Interviewer: What is the target, and where is its site?

Designer: It is an ESAT-6-like protein from the Terrabacteria group. The site is a long, largely hydrophobic helical face with polar edges. Every structure and outcome here is a computed prediction, and none is measured.

Interviewer: The target sequence is MSRITIDFEGLTDAVNRMNSAIESYSSLNSNLGSVVQGIGDSWGGQAANAYTEVMSQYMKQANQMVDVLDAFKQYAGSVESDFQNLDQQCAQMIRNAF

The starting minibinder is DIVEYFEAIFEILEKILIILQFFVERGFDVELVEEVVDPLEEQLDQAAAVAERSSDDEEERERLKELYERNKEALEELKELIREARRRRQ

In silico complex, binder last:
Amino acid sequence: MSRITIDFEGLTDAVNRMNSAIESYSSLNSNLGSVVQGIGDSWGGQAANAYTEVMSQYMKQANQMVDVLDAFKQYAGSVESDFQNLDQQCAQMIRNAF
Amino acid sequence: DIVEYFEAIFEILEKILIILQFFVERGFDVELVEEVVDPLEEQLDQAAAVAERSSDDEEERERLKELYERNKEALEELKELIREARRRRQ
Repeated sequence: MSRITIDFEGLTDAVNRMNSAIESYSSLNSNLGSVVQGIGDSWGGQAANAYTEVMSQYMKQANQMVDVLDAFKQYAGSVESDFQNLDQQCAQMIRNAF
Repeated sequence: DIVEYFEAIFEILEKILIILQFFVERGFDVELVEEVVDPLEEQLDQAAAVAERSSDDEEERERLKELYERNKEALEELKELIREARRRRQ
């Protein structure tokens, strides 16, 4: 690595931070359903129904986003396990663009 | 609390966007990062629309708007970095 420096410590840290952020995002979305149910139970009017419907559509999309991020998380985890392939790819990309 | 949820969501989405910028800057698999950009943008915009309907307090709405705008700035920077990385490969 004398001419091209790979910051494995920085990359490993970024992967760990990404995994933590994705887990936090998923956890927050898992808790939202209980909050929305509480609003529906407490209000029961047309305004509560309209809000709950909008929130349900949002939650459906947020759950789809969780699936996308979980796929990325699995790949990011594999990067830690196969750093030699990443090292070669990073060296090539740095030579070409960084 | 729903407002707290959206504040936390915007903070987490911003962290994700900044980490993705780091991956692109270091040349990490730009194609994989690009696959999550459109879903992230859609989610961010949907979160902002619902967050505005979830608060009656002006200070809460201004804070949520600030967080959303920080996310939009991070997303636009990510798109610029991806475009630059692709141009350099050609």

Each round makes swaps in the binder's best design so far, the incumbent. What about Gln43→Tyr with Ala47→Phe?

Designer: On the binder's second helix, Gln43 hydrogen-bonds to the backbone of target Ala62, and Ala47 touches target Tyr58. The pair ranks lower. Tyr43 bonds to target Tyr25 and Tyr58, but the binder shifts and its Tyr5 loses its hydrogen bonds. The rings probably crowd the interface.

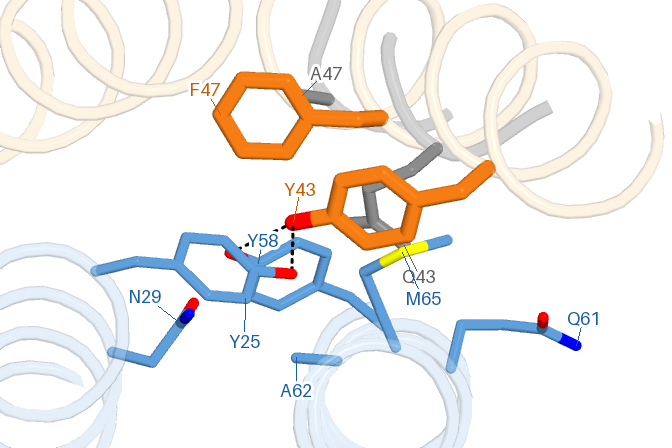
Gln43→Tyr and Ala47→Phe near Tyr25 and Tyr58, with old side chains gray, new ones orange and target residues blue. The close-ups each come from a single predicted structure, whose polar contacts are dashed; the description keeps to bonds found in a majority of the models.

Interviewer: And Leu40→Thr with Gln43→Trp?

Designer: Leu40 rests on target Met65, near Gln43's contact with Ala62. This ranks far lower. Thr40 keeps Met65 and Trp43 reaches target Tyr25, but the same shift in binder Tyr5's bonding appears, again suggesting too much bulk at 43.

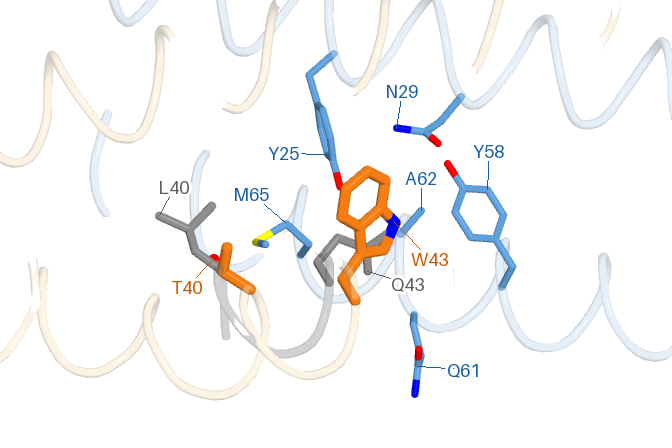
Leu40→Thr and Gln43→Trp beside target Tyr25, Tyr58 and Met65.

Interviewer: Ile19→Lys with Glu42→Arg?

Designer: Ile19, on the first helix, meets target Ala14, Arg17 and Met18, while Glu42 grazes Gln61. The variant ranks lower. Arg42 finds no lasting partner, and Lys19 puts positive charge beside Arg17, so repulsion is a plausible cause.

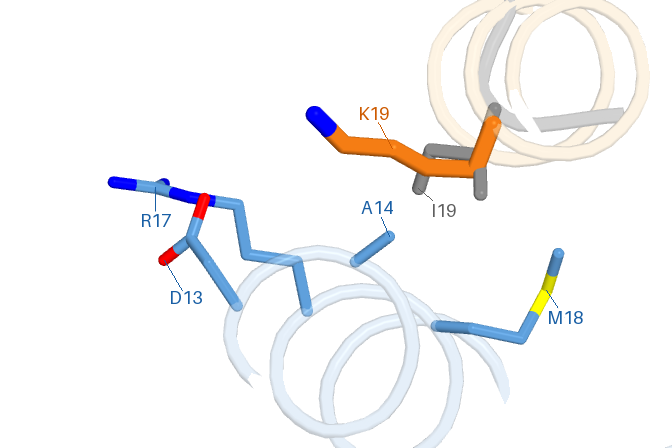
Ile19→Lys near target Ala14, Arg17 and Met18.

Interviewer: What happens with Ile16→Gly and Ser54→Gly?

Designer: Ile16 sits among target Met18, Ala21 and Leu69, and Ser54 hydrogen-bonds to Tyr51. The design ranks far lower, with no reliable placement. Glycine removes both side chains and may loosen both helices.

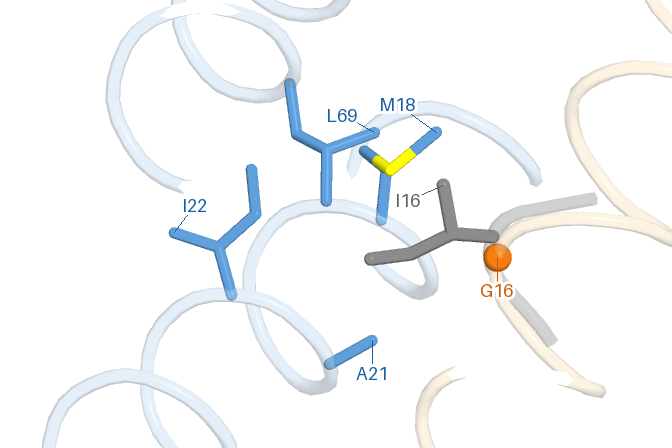
Ile16→Gly beside target Met18, Ala21 and Leu69.

Interviewer: Ile9→Trp with Phe23→Thr?

Designer: Ile9 lies against target Tyr25 and Leu28, and Phe23 against Leu11, Ala14, Val15 and Phe72. Together they rank far lower, and the binding position becomes uncertain. Tryptophan may overfill one spot while threonine underfills the other.

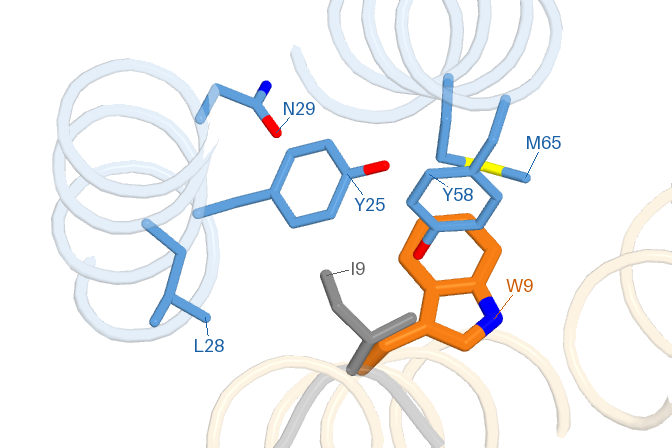
Ile9→Trp near target Tyr25 and Leu28.

Interviewer: Suppose Ile9→Trp comes with Ala8→Phe.

Designer: Ala8 shares target Leu28 with Ile9. This also ranks far lower, without a dependable pose. The recurring tryptophan is suspect, though it never appears alone.

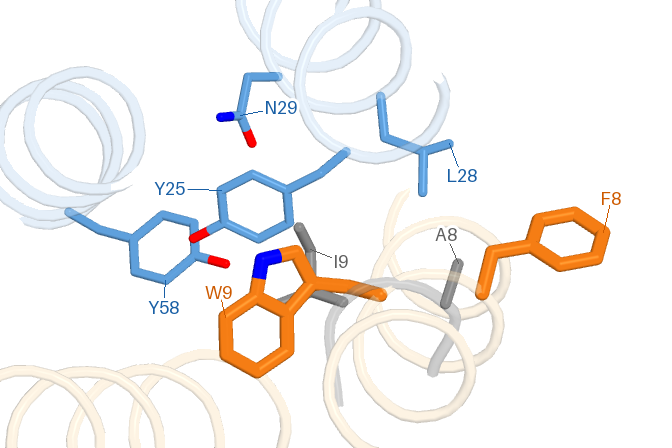
Ala8→Phe and Ile9→Trp around target Tyr25 and Leu28.

Interviewer: Ile16→Glu with Phe22→Leu?

Designer: Ile16 occupies the hydrophobic patch at target Met18, and Phe22 covers Gly10 and Ala14. The result ranks far lower. Glu16 keeps Ala21 and Leu69 but loses Met18, and Leu22 only brushes Arg17. Burying a charge at 16 is the likelier cost.

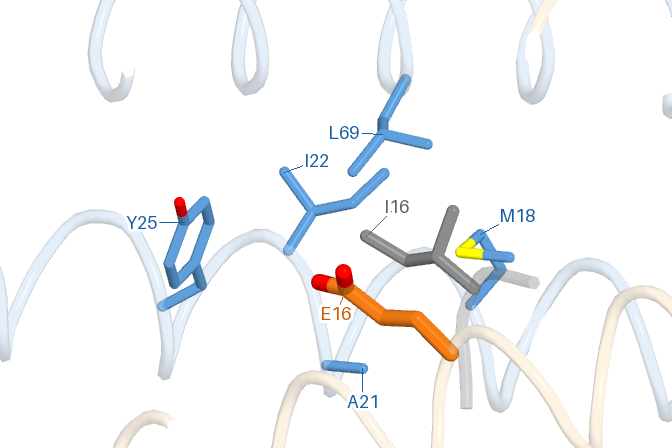
Ile16→Glu among target Met18, Ala21 and Leu69.

Interviewer: How about Ile9→Leu and Arg88→Trp?

Designer: Ile9 touches target Tyr25 and Leu28, while Arg88, on the third helix, has no regular contact. They rank about level, so the incumbent stays. Leu9 keeps both partners, presumably because its size is similar, and Trp88 stays unengaged.

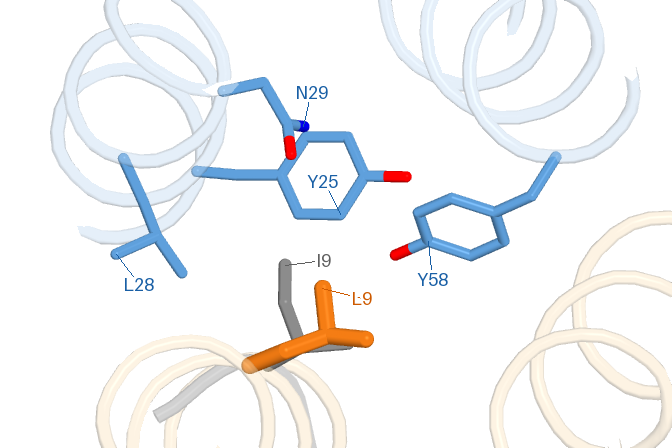
Ile9→Leu against target Tyr25 and Leu28.

Interviewer: Phe6→His with Leu20→Glu?

Designer: Phe6 contacts target Met55 and Tyr58, and Leu20 contacts Met18 and Phe72. This pair ranks far lower and cannot be placed confidently. Both swaps bring polar groups to greasy surfaces, so either could be responsible.

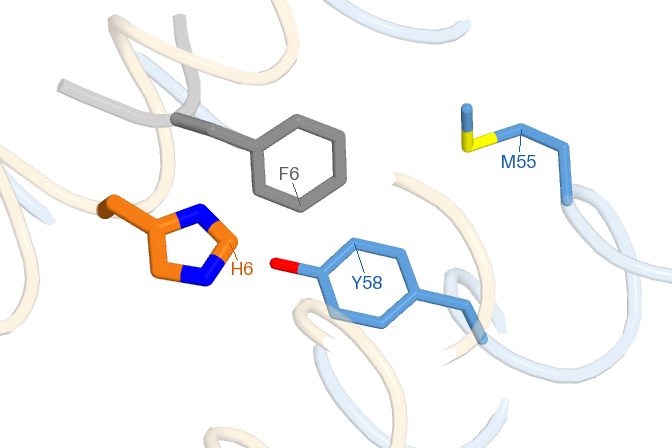
Phe6→His, laid onto the earlier pose, near target Met55 and Tyr58.

Interviewer: Ile16→Leu with Asp29→Gly?

Designer: Ile16 spans target Met18, Ala21 and Leu69, and Asp29, in a loop, hydrogen-bonds to Tyr75. The ranking hardly moves. Leu16 retains only Ala21, and Gly29 bonds to Tyr75 through its backbone. Similar hydrophobic bulk seems sufficient at 16.

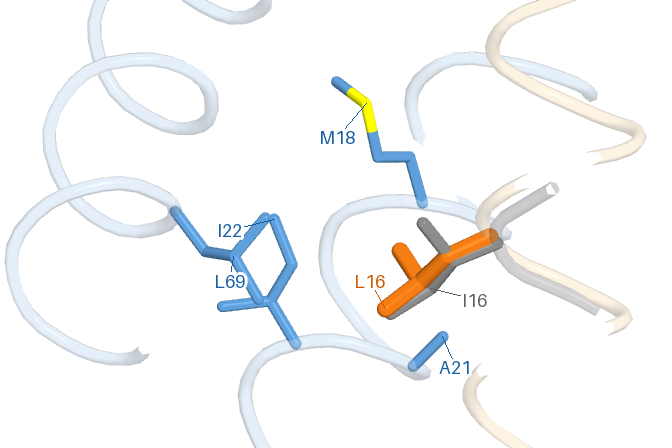
Ile16→Leu near target Met18, Ala21 and Leu69.

Interviewer: Val50→Phe with Ser54→Ala?

Designer: Val50 leans on target Met55 and Tyr58, and Ser54 bonds to Tyr51. The combination ranks far lower. Phe50 trades Tyr58 for Val54, Ala54 loses the bond, and binder Phe6 also leaves Tyr58. Crowding, the missing hydroxyl or both may explain it.

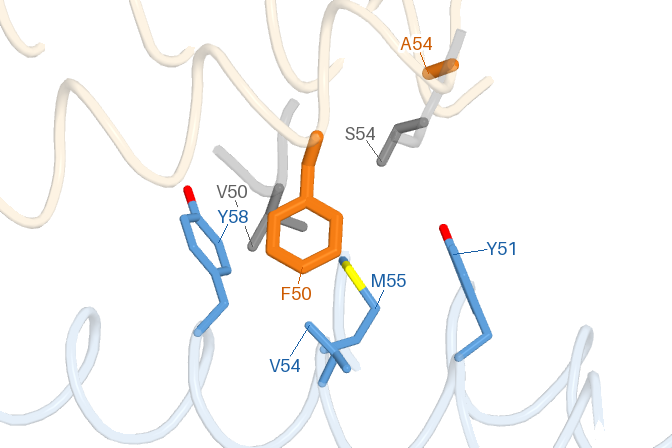
Val50→Phe and Ser54→Ala beside target Tyr51, Val54, Met55 and Tyr58.

Interviewer: Gln46→Val with Arg89→Glu?

Designer: Gln46 skims target Tyr58 and Gln61, and Arg89 has no lasting partner. This one ranks lower. Val46 now rests on Tyr58 and Glu89 stays free, so the contacts don't explain the drop.

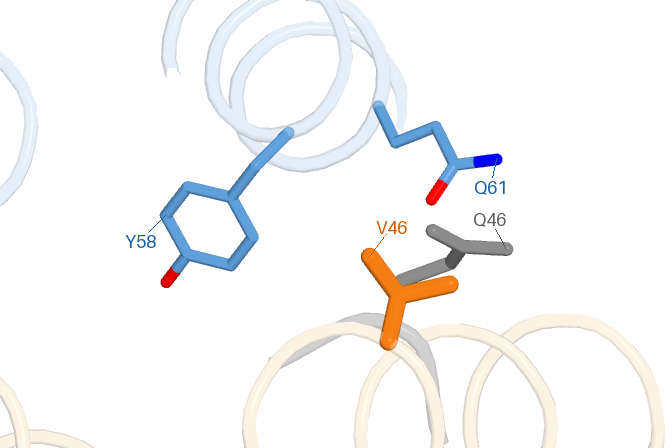
Gln46→Val near target Tyr58 and Gln61.

Interviewer: Phe22→Glu with Gln46→Leu?

Designer: Phe22 covers target Gly10 and Ala14, and Gln46 only just reaches Tyr58 and Gln61. The variant ranks higher and becomes the incumbent. Glu22 forms a salt bridge with target Arg17, while Leu46 nestles against Gln57, Tyr58 and Gln61. Charge pairing and a longer hydrophobic reach than valine's may both help, but their shares are unknown.

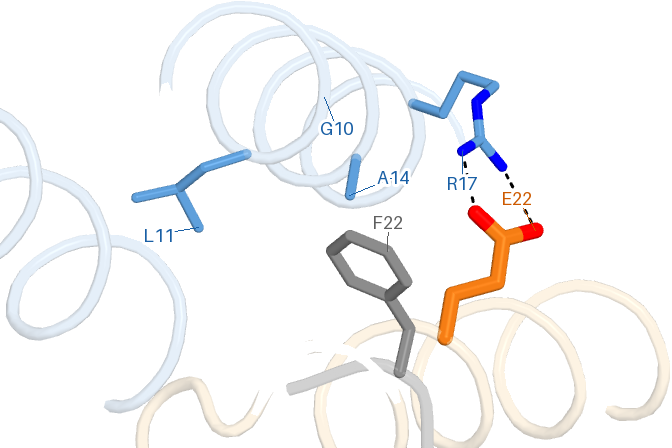
Phe22→Glu near target Gly10, Ala14 and Arg17.

Interviewer: Pro39→Glu with Gln43→Thr?

Designer: Pro39 touches target Met65, and Gln43 in this incumbent bonds to Tyr25 and Gln61. These rank higher, and both carry forward. Glu39 and Thr43 each hydrogen-bond to target Gln61 and touch Met65, with Glu39 also reaching Val68. Removing proline may steady the helix, and threonine may fit where rings did not, though neither is isolated.

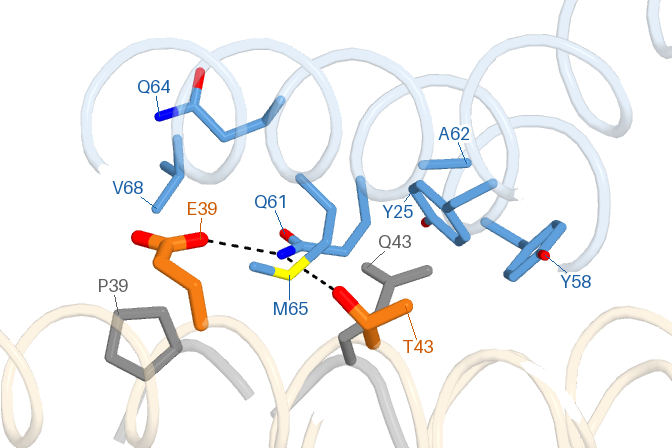
Pro39→Glu and Gln43→Thr beside target Gln61, Met65 and Val68.

Interviewer: Ile12→Tyr with Arg89→His?

Designer: Ile12 meets target Ala21, Ser24 and Tyr25, while Arg89 is unengaged. They rank about the same, leaving the incumbent in place. Tyr12 exchanges Tyr25 for Leu28, suggesting room for a ring, and His89 finds no partner.

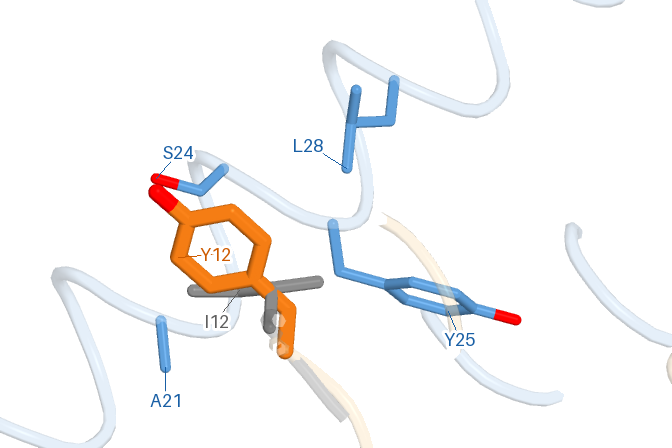
Ile12→Tyr near target Ala21, Ser24, Tyr25 and Leu28.

Interviewer: Ile9→Val with Glu39→Arg?

Designer: Ile9 touches target Tyr25 and Leu28, and Glu39 bonds to Gln61 while lying along Met65 and Val68. The ranking is essentially unchanged. Val9 keeps only Tyr25. Arg39 retains Met65 and Val68 and bonds to Gln64 instead, so the sign of the charge seems unimportant there.

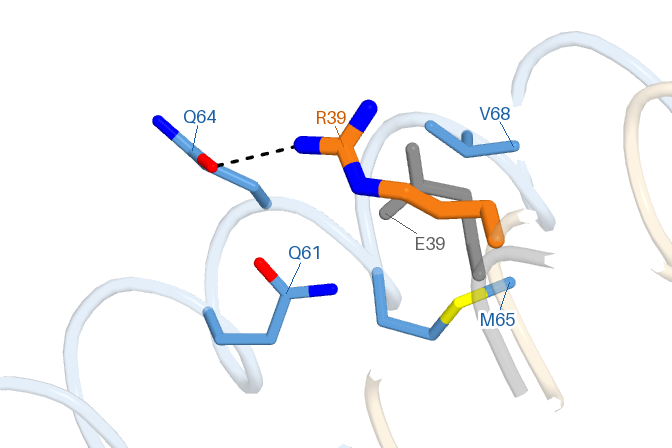
Glu39→Arg near target Gln61, Gln64, Met65 and Val68.

Interviewer: Gly27→Ala with Leu32→Arg?

Designer: Gly27 is a loop residue without steady contact, and binder Leu32 lies on target Phe72 and Tyr75. This ranks level too. Ala27 stays free, and Arg32 keeps both rings, probably through its long hydrocarbon stem.

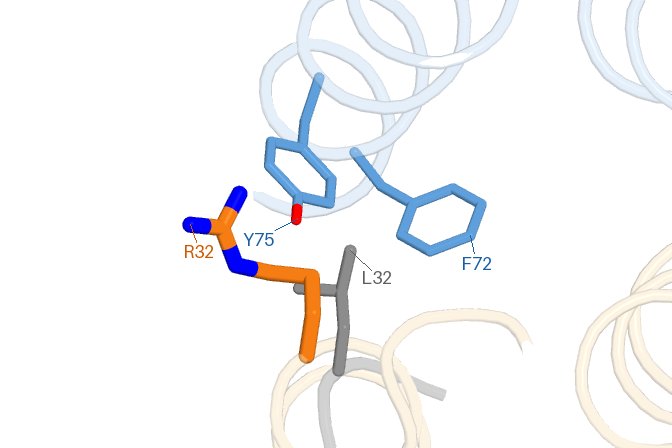
Leu32→Arg against target Phe72 and Tyr75.

Interviewer: Ile16→Lys with Ile19→Leu?

Designer: Both isoleucines touch target Met18, with Ile16 also reaching Ala21 and Leu69, and Ile19 reaching Arg17. The design ranks far lower, with no trustworthy pose. As with glutamate, charge at 16 is the likely trouble.

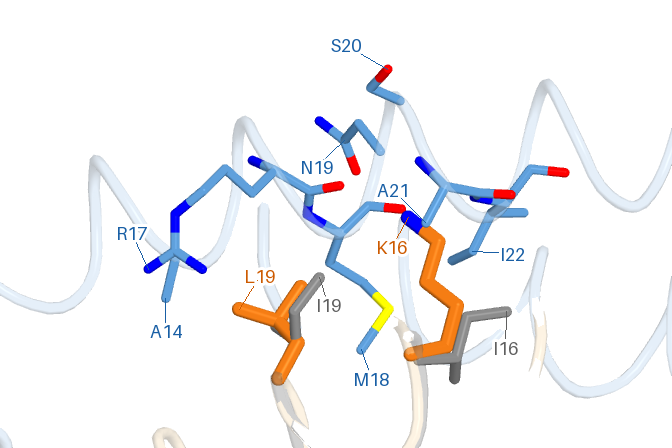
Ile16→Lys and Ile19→Leu, laid onto the earlier pose, near target Arg17, Met18 and Ala21.

Interviewer: Arg26→Lys with Leu32→Val?

Designer: Arg26 makes a salt bridge with target Asp7 and touches Gly10, while binder Leu32 meets Phe72 and Tyr75. The pair ranks alongside the incumbent, which stays. Val32 keeps both rings, and Lys26 keeps Gly10 but loses the bridge, which therefore looks dispensable.

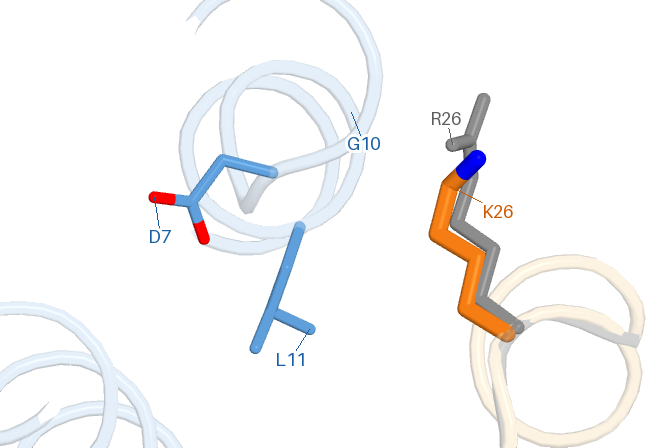
Arg26→Lys near target Asp7 and Gly10.

Interviewer: Which design is best overall?

Designer: The one carrying Phe22→Glu, Pro39→Glu, Gln43→Thr and Gln46→Leu. It ranks higher than the start, and its predicted interface is confident.

Its sequence is DIVEYFEAIFEILEKILIILQEFVERGFDVELVEEVVDELEETLDLAAAVAERSSDDEEERERLKELYERNKEALEELKELIREARRRRQ

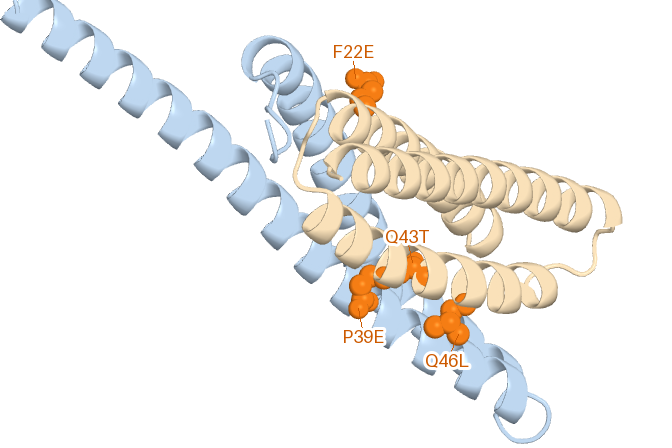
The final complex, with the target pale blue, the binder pale orange and the changed side chains as orange spheres.

Interviewer: What does this target want from a binder?

Designer: The predictions favor a hydrophobic stripe on the binder's first helix: medium aliphatic side chains at 9 and 16, with Phe6, Leu20 and Phe23 retained, covering the target around Met18, Tyr25, Tyr58 and Phe72. They favor glutamate at 22, facing target Arg17. On the second helix, they favor a long polar side chain at 39, threonine at 43 and leucine at 46, around target Gln61, with Val50 and Ser54 kept. Binder positions 12, 26 and 32 look tolerant.

Since the swaps come in pairs, individual blame is inferred. Still, the predictions argue against large rings at 9, 43 and 50, glycine or charge at 16, polar replacements along the stripe, and positive charge beside target Arg17.